Student: The starting design is a 90-residue minibinder with this sequence: MRIFLYYFPEIGPLSKKYLEQFRKLAKEFAKKGIEFRVIRLIVPGADELYEKYKDYGKVIRIINDDGSEEYHPKLSYDEVFSFLKSLLSQ

Its target is a DUF5615 domain-containing protein from Thermaceae: MANKVLLDENIPTAVLWWCISQGFDAMTAREAGLVGRSDSELNAFLHREGRVLITLDLDFSDPVKLPVGPGRIVLRPWITDGELMVRLLRRMMPLGLPRAGELFVVQVNGIARYGVEI

Predicted structure:
């Protein structure tokens, strides 16, 4: 079963290549035609496709601001750097990808993991 | 209004009894158009609410229709149920 991810438009290409190298079914928001669409439209797409979102957007660090859906990864590097983001994802991978209702907030100093239970 | 109960790793998983009680409350809130969610912080990382409220084990966050937010960390679990029931009565 291929892990399905959607990369936010601001995610560097190095992360896309890394996802592909891991055997993920990876696409960007641009490839999906989602640039300029509302958060609601993004969530509907993620739900329909069963895709985990990978994003830099800090507003998505809040598990209640937008429904978590099939799972969400927020990467929080100190700088926008593809190599650093790949390192963060490598550190996350022993946990696997988040499942539906799960949010991982991945920082250099740790990984927060939330589950929506009710 | 939107109501969120966050509970932190030190608590451990909620009992089946408590989860069922919260599910019943969520159904009652839904009848009034009020969202109620229970969110487990499984691994804290550097989470902001955890850093603020970890010593209390949990926090209720309320987001009001005007965008203002309330935080209620000091309630015991019994007080949480009474508090939520009082919100249903409004």
């Amino acid at each position: 079963m291929a892990n399905k991810v959607l990369l936010d438009e601001n995610i560097p290409t190095a992360v896309l290549w890394w996802c592909i190298s891991q055997g993920f079914d990876a696409m960007t928001a641009r490839e999906a035609g989602l640039v300029g669409r509302s958060d609601s439209e993004l969530n509907a797409f993620l739900h329909r496709e069963g895709r985990v979102l990978i994003t830099l957007d800090l507003d998505f660090s809040d598990p209640v601001k937008l429904p978590v859906g099939p799972g969400r990864i927020v990467l929080r590097p100190w700088i926008t750097d593809g190599e650093l983001m790949v390192r963060l994802l490598r550190r996350m991978m022993p946990l696997g990808l988040p499942r539906a209702g799960e949010l991982f907030v991945v920082q250099v100093n740790g990984i927060a993991r939330y589950g929506v239970e009710i | 209004m939107r109501i969120f109960l966050y509970y932190f790793p030190e608590i451990g998983p909620l009992s089946k009894k408590y989860l069922e009680q919260f599910r019943k409350l969520a159904k009652e809130f839904a009848k009034k158009g009020i969202e109620f969610r229970v969110i487990r912080l499984i691994v804290p990382g550097a989470d902001e609410l955890y850093e603020k409220y970890k010593d209390y084990g949990k926090v209720i966050r309320i987001i009001n229709d005007d965008g203002s937010e309330e935080y209620h960390p000091k309630l015991s679990y019994d007080e949480v149920f009474s508090f939520l029931k009082s919100l249903l009565s409004q």

How does the binder sit?

Tutor: All structures and binding effects here are computed, with no experimental measurements behind them. The binder's second strand pairs with a target strand through backbone hydrogen bonds: Val38 with target Glu117 and Ile118, Arg40 with Gly115, and Ile42 and Val43 with Arg113. Binder Ile39, Leu41 and Asp47 gather around target Tyr114, while Leu19 and Arg23 of the first helix cover target Ile118. Binder Arg2 and Phe4 meet target Val64, Tyr7 hydrogen-bonds to target Glu117, and Arg61 forms a salt bridge with target Asp62.

Student: Binder Ile42 pairs with the backbone of target Arg113 and rests against that residue. What does I42P do?

Tutor: It ranks worse than the starting design, and no reliable pose emerges. Proline lacks an amide hydrogen, so it probably interrupts the strand pairing.

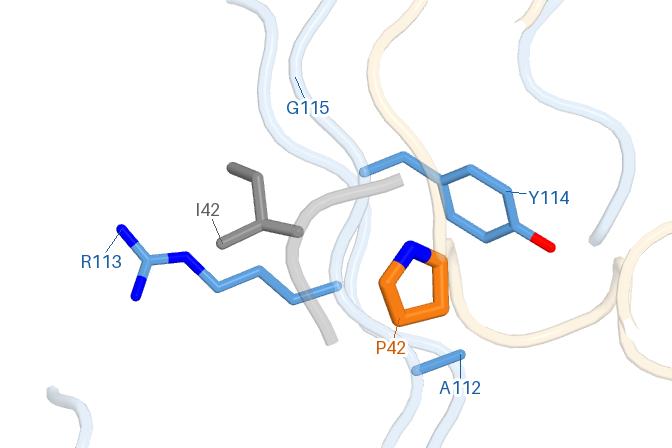
I42P laid onto the earlier pose near target Ala112 to Gly115, with the old side chain gray, the new one orange and target residues blue. Throughout, dashed lines are the polar contacts of just the one model drawn; the discussion ignores those that don't recur across predictions.

Student: What about L19I, at a helix position that leans on target Ile118?

Tutor: It ranks about the same, so the starting design remains the template, the best so far on which each variant is built. The variant's placement is uncertain, leaving it unclear whether isoleucine keeps that contact.

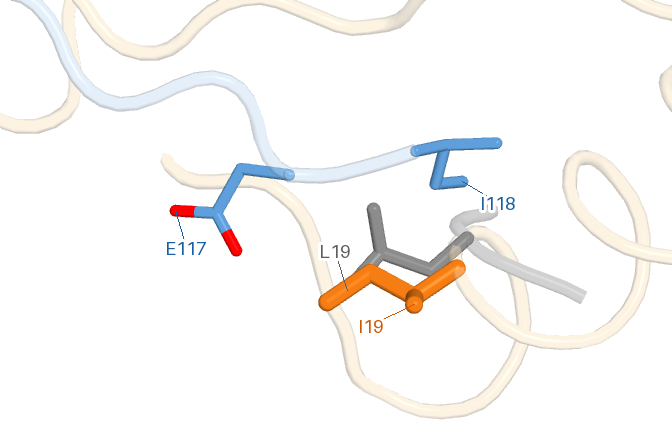
L19I beside target Glu117 and Ile118.

Student: Phe22, on the same helix, only grazes target Ile118. How does F22W fare?

Tutor: The calculation disfavors it and gives no dependable pose. The larger indole may be hard to fit between helix and target.

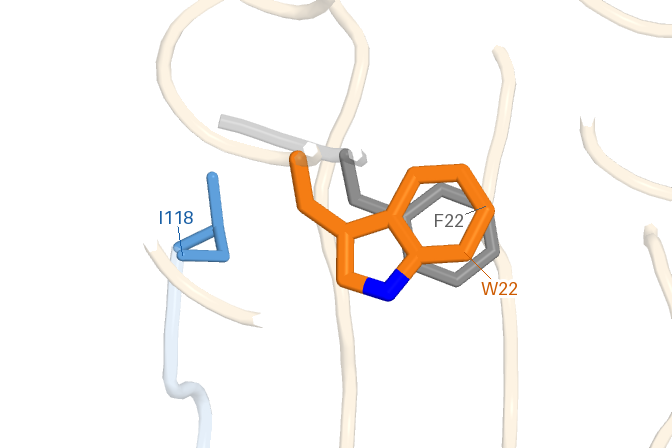
F22W beside target Ile118.

Student: And R37F? That arginine, on the binder's second strand, makes only glancing contact with target Val116 and Ile118.

Tutor: It underperforms in silico. Without a trustworthy model of the complex, there are no contacts to explain why.

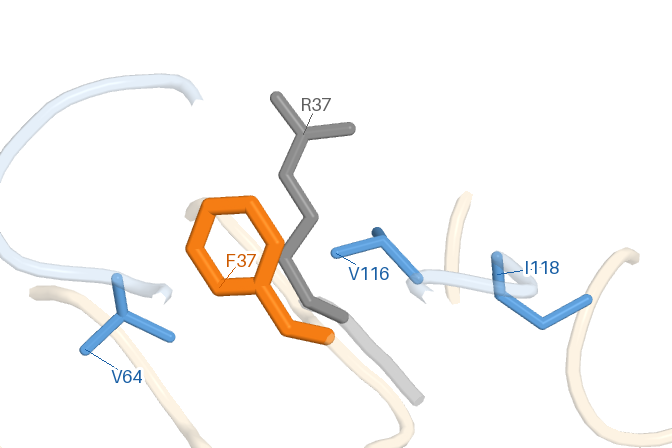
R37F laid onto the earlier pose, with target Val64, Val116 and Ile118.

Student: Binder Arg40 pairs with target Gly115 and lies against Glu117. What happens with R40P?

Tutor: This mutation is predicted to destabilize the complex. The pose is unresolved, but as at position 42, proline probably removes a backbone donor that the pairing needs.

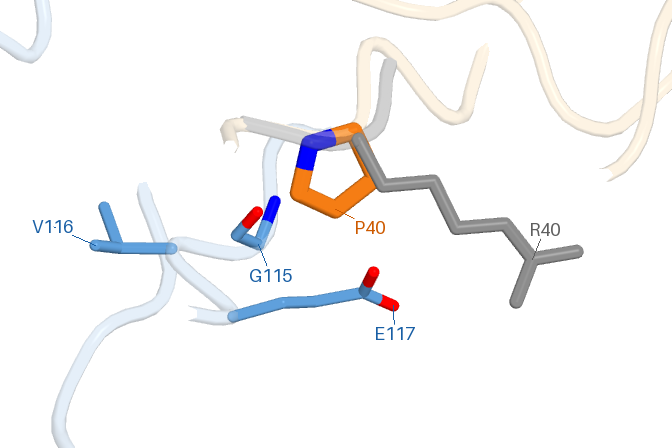
R40P laid onto the earlier pose, with target Gly115, Val116 and Glu117.

Student: Binder Val43 touches target Arg113 and bonds to its backbone. What does V43T give?

Tutor: It ranks far better and becomes the template. Thr43 settles against target Ala112 in place of Arg113, and binder Arg40 gains salt bridges to target Glu102 and Glu117. Threonine keeps valine's branched shape while adding a hydroxyl, which may suit the end of the strand and let the whole segment seat differently.

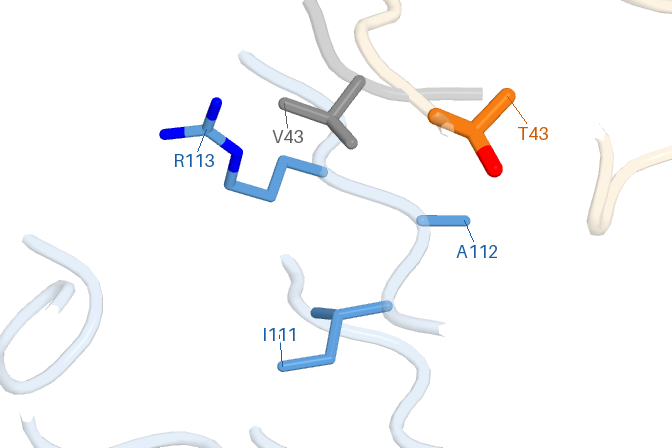
V43T with target Ile111, Ala112 and Arg113.

Student: With Thr43 in place, what about L41W, where the leucine lies against target Tyr114?

Tutor: It is expected to reduce affinity greatly. Trp41 still meets Tyr114, but binder Thr43 loses its contact with target Ala112. The bulky ring probably lifts the neighboring stretch of strand away.

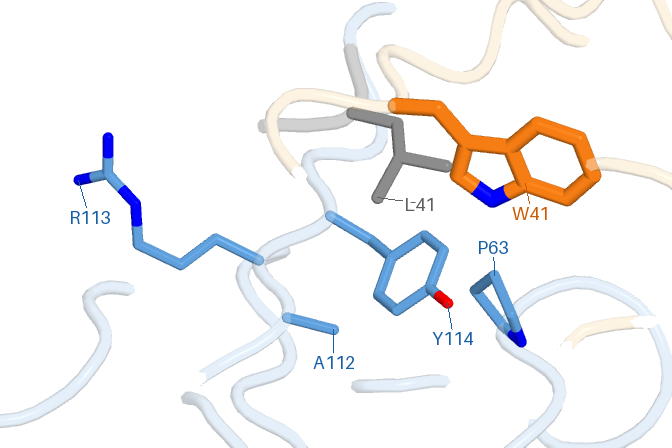
L41W among target Pro63, Ala112, Arg113 and Tyr114.

Student: Returning to binder Arg37, at the fringe of target Val116 and Ile118, how does R37I compare?

Tutor: It ranks worse than the template. Ile37 reaches target Val64, but binder Arg2 loses its hydrogen bond to that residue's backbone, and Leu19 and Thr43 come away from target Ile118 and Ala112. A local hydrophobic gain seems to cost the fit elsewhere.

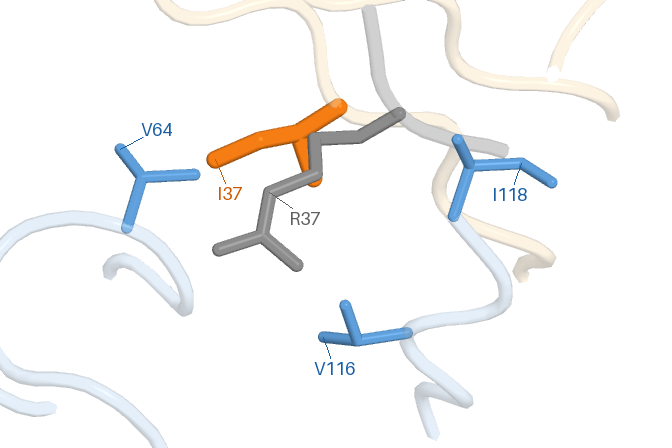
R37I with target Val64, Val116 and Ile118.

Student: F22Y adds a hydroxyl to the binder ring that skims target Ile118. Does that matter?

Tutor: The variant underperforms in silico. Tyr22 touches Ile118 just as lightly, so the contacts do not explain the result. The hydroxyl might sit poorly within the binder itself.

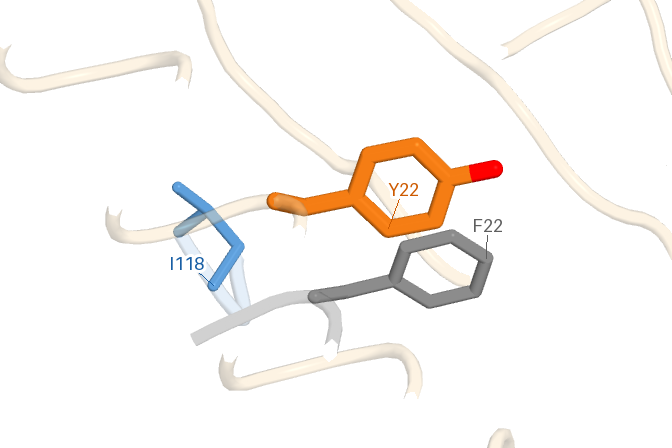
F22Y next to target Ile118.

Student: What about L41Y, again replacing the leucine against target Tyr114?

Tutor: It is strongly disfavored by the calculation, with no convincing pose. Since tryptophan also fares badly, this space probably suits a compact aliphatic side chain better than a large aromatic one.

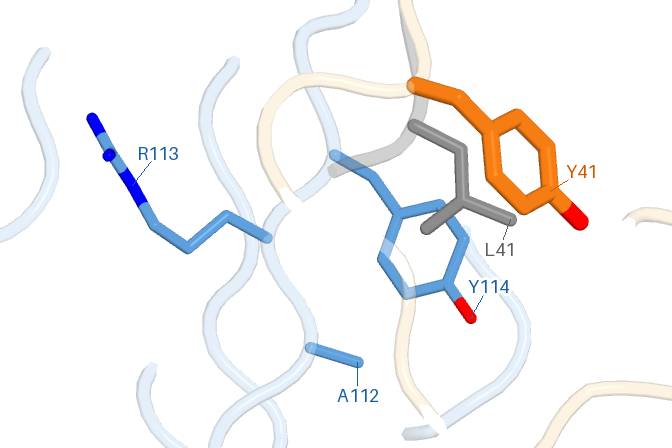
L41Y with target Ala112, Arg113 and Tyr114.

Student: Binder Arg40 now bridges target Glu102 and Glu117 as well as pairing with Gly115. What does R40H do?

Tutor: It is predicted to destabilize the complex severely, and the binder cannot be placed reliably. Histidine is shorter and mostly neutral, so it is unlikely to sustain those salt bridges.

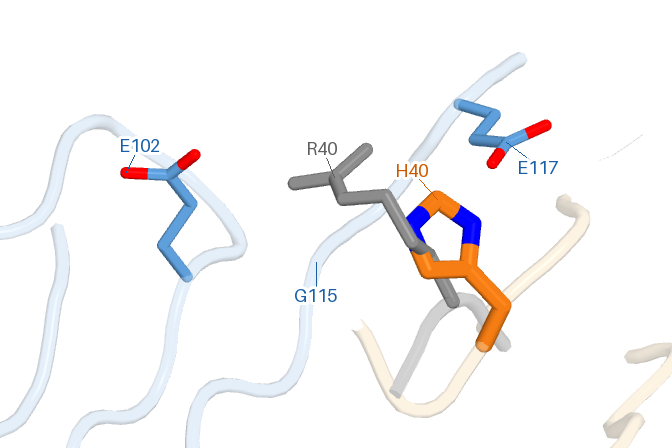
R40H with target Glu102, Gly115 and Glu117.

Student: Ala26, in the binder's first helix, just brushes target Ile118. And A26I?

Tutor: It ranks far worse. No firm pose is available, but a bulky, branched residue may crowd a spot where the helix needs something small.

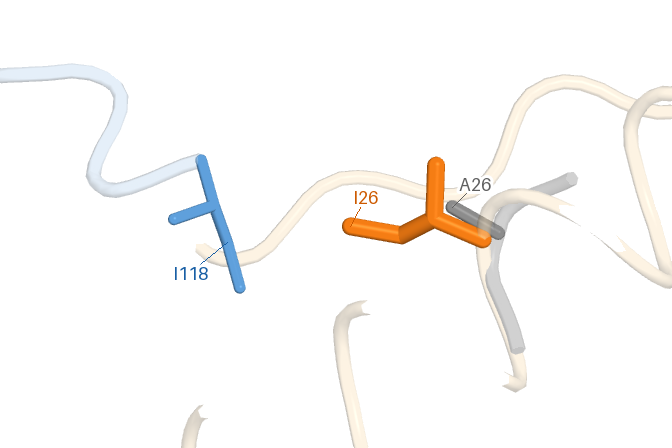
A26I near target Ile118.

Student: Pro44, in the loop after the binder's pairing strand, scarcely reaches target Gly110 and Ile111. How does P44A do?

Tutor: It is expected to reduce affinity. Ala44 has only faint contact with target Ile111 and Ala112. Binder Thr43 gains hydrogen bonds to the backbone of target Ile111 and Arg113 but leaves Ala112, and Arg40 loses its salt bridges. The new bonds apparently do not repay those losses.

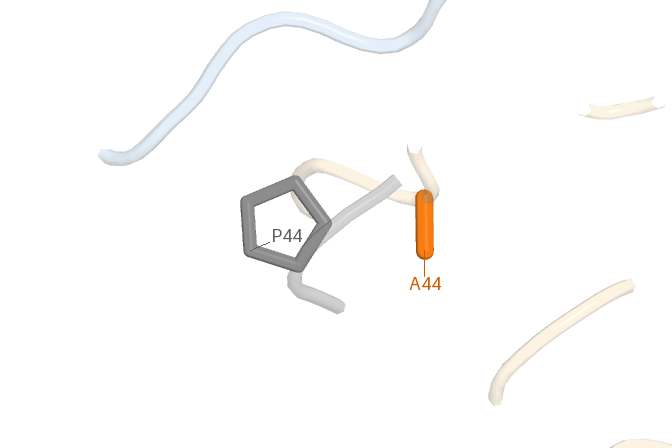
P44A, with the old binder laid onto the new pose and no target residue close enough to draw.

Student: What if R40N replaces the arginine that spans target Glu102 and Glu117?

Tutor: That underperforms by a wide margin in silico and yields no credible pose. Asparagine, like histidine, could still offer backbone hydrogen bonds, which suggests that arginine's length and charge matter too.

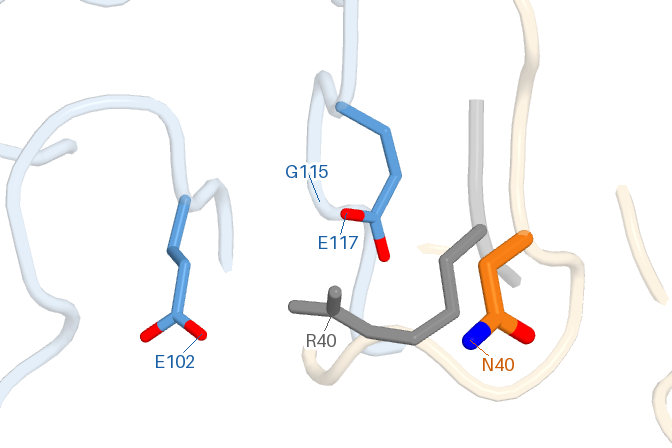
R40N laid onto the earlier pose, with target Glu102, Gly115 and Glu117.

Student: And P44D, at the proline on the edge of target Gly110 and Ile111?

Tutor: It is expected to enhance affinity greatly, and it joins V43T in the template. Asp44 and Thr43 both hydrogen-bond to the backbone of target Ile111. The backbone of binder Ala46 bonds to target Gln107, and Tyr6 meets target Tyr114, though Ile42 no longer rests against target Arg113. Because alanine ranks worse here, the gain probably comes from aspartate's polar side chain more than from simply removing proline.

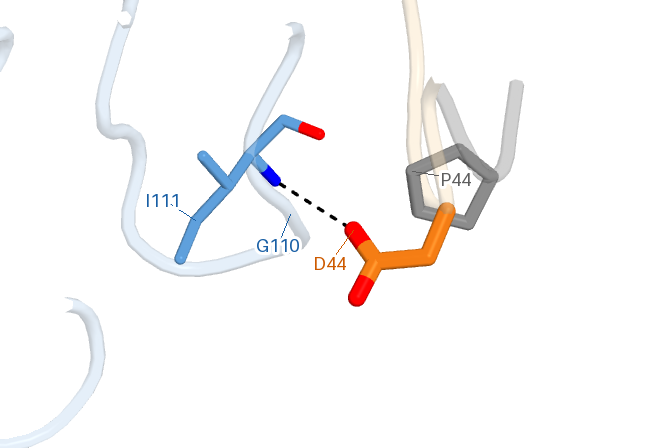
P44D beside target Gly110 and Ile111.

Student: That leaves binder Ile42 with only its backbone pairing to target Arg113. What does I42E change?

Tutor: The ranking is essentially unchanged, so the template keeps isoleucine. Glu42 retains the pairing, lies along Arg113 and forms a salt bridge with it, while binder Ile39 and Ala46 pick up target Val64 and Gly110. The salt bridge may only offset the cost of taking water from the charges and losing a good strand former.

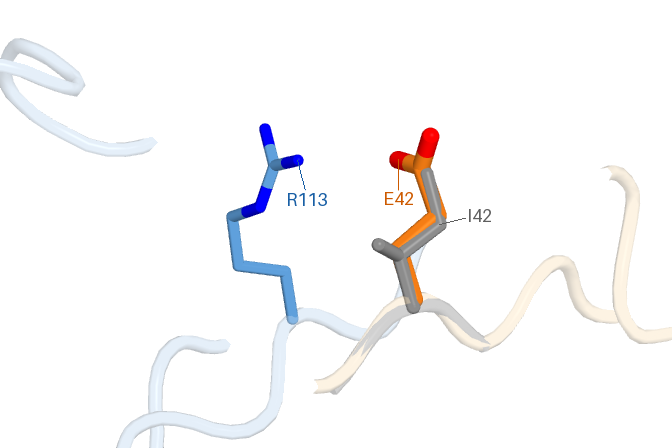
I42E with target Arg113.

Student: What about I42G, removing the side chain at that same position opposite target Arg113?

Tutor: It is disfavored by the calculation. The backbone pairing survives, but binder Tyr6 loses target Tyr114. Glycine probably leaves the strand more flexible than either isoleucine or glutamate does.

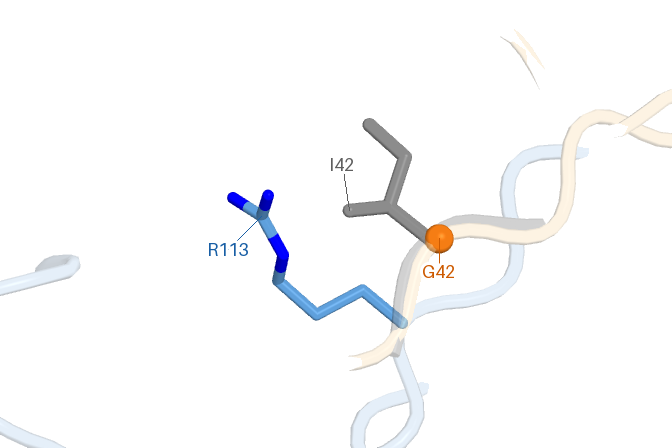
I42G opposite target Arg113.

Student: Leu75 lies in a binder loop with no lasting target contact. What comes of L75P?

Tutor: It outperforms the template in silico and is carried forward. Pro75 has no steady contact either, yet binder Asp44 now nestles against target Gly110, and Ala46 against Asn109 and Gly110. Proline may stiffen its loop and influence the interface indirectly, but the contacts do not show how.

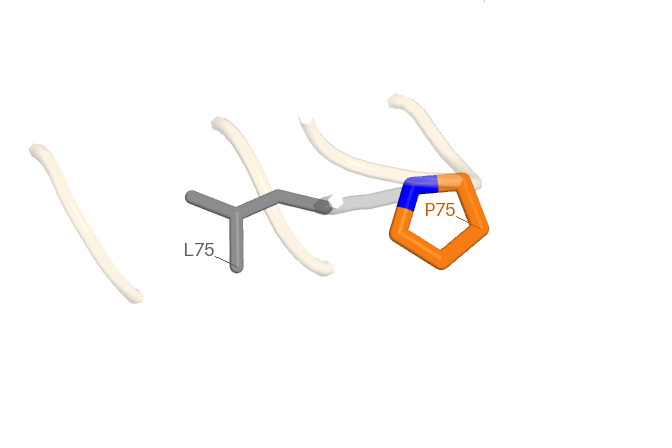
L75P, with the old binder laid onto the new pose and no target residue near enough to appear.

Student: In this template, Asp44 touches target Gly110, bonds to the Ile111 backbone and forms a salt bridge with target Arg91. What does D44N do?

Tutor: It is predicted to destabilize the complex. Asn44 only skirts target Asn109, Gly110 and Ile111, without the salt bridge or hydrogen bond. The two side chains are similar in size, so the negative charge probably helps anchor this loop.

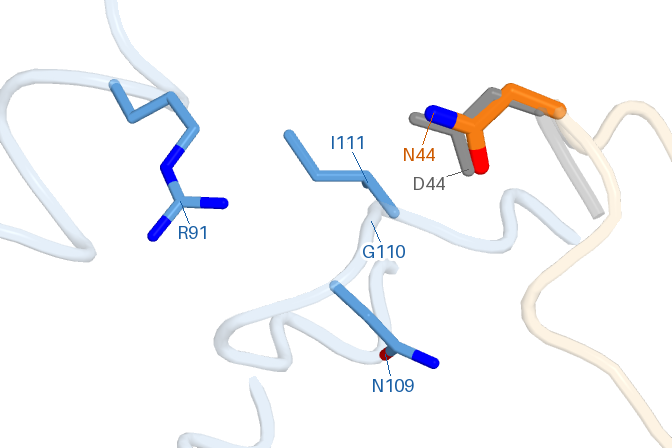
D44N with target Arg91, Asn109, Gly110 and Ile111.

Student: Which design is best overall?

Tutor: V43T/P44D/L75P, which ranks far better than the start and has a confidently predicted interface. Its sequence is: MRIFLYYFPEIGPLSKKYLEQFRKLAKEFAKKGIEFRVIRLITDGADELYEKYKDYGKVIRIINDDGSEEYHPKPSYDEVFSFLKSLLSQ

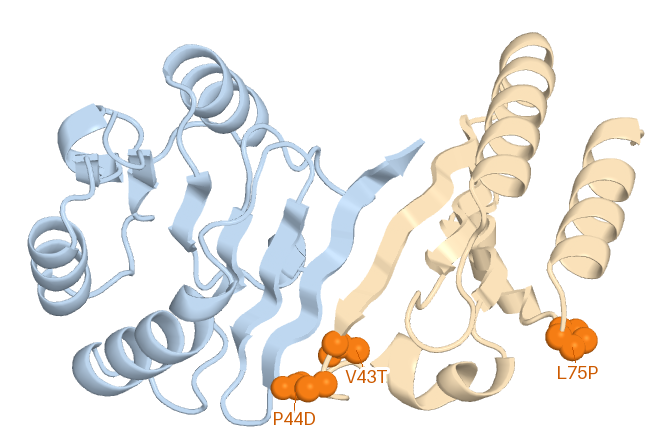
The whole final complex, with the target pale blue, the binder pale orange and the V43T/P44D/L75P side chains as orange spheres.

Student: So what does this target want from a binder?

Tutor: The predictions favor a regular strand, with binder Val38, Arg40 and Ile42 pairing along the target backbone from Arg113 to Ile118. Position 40 does best with a long, positive side chain that reaches target Glu102 and Glu117, and position 41 with a compact hydrophobic one against Ala112 and Tyr114. Position 42 accepts isoleucine or glutamate. The largest predicted gains come from small polar residues where the strand ends: Thr43 by target Ile111 and Ala112, and a negative Asp44 by Ile111 and Arg91. Away from the interface, proline is favored at binder position 75.

Around that strand, the best model keeps binder Tyr6, Ile39 and Asp47 at target Tyr114, Leu19, Arg23 and Arg37 at Ile118, Arg2 and Phe4 at Val64, and Arg61 at Asp62, though most of these positions are not varied here.

The calculations argue against proline at binder positions 40 and 42, glycine at 42, short neutral residues at 40, large aromatics at 41, extra bulk at 22 and 26, hydrophobic replacements for Arg37, and taking the charge off Asp44.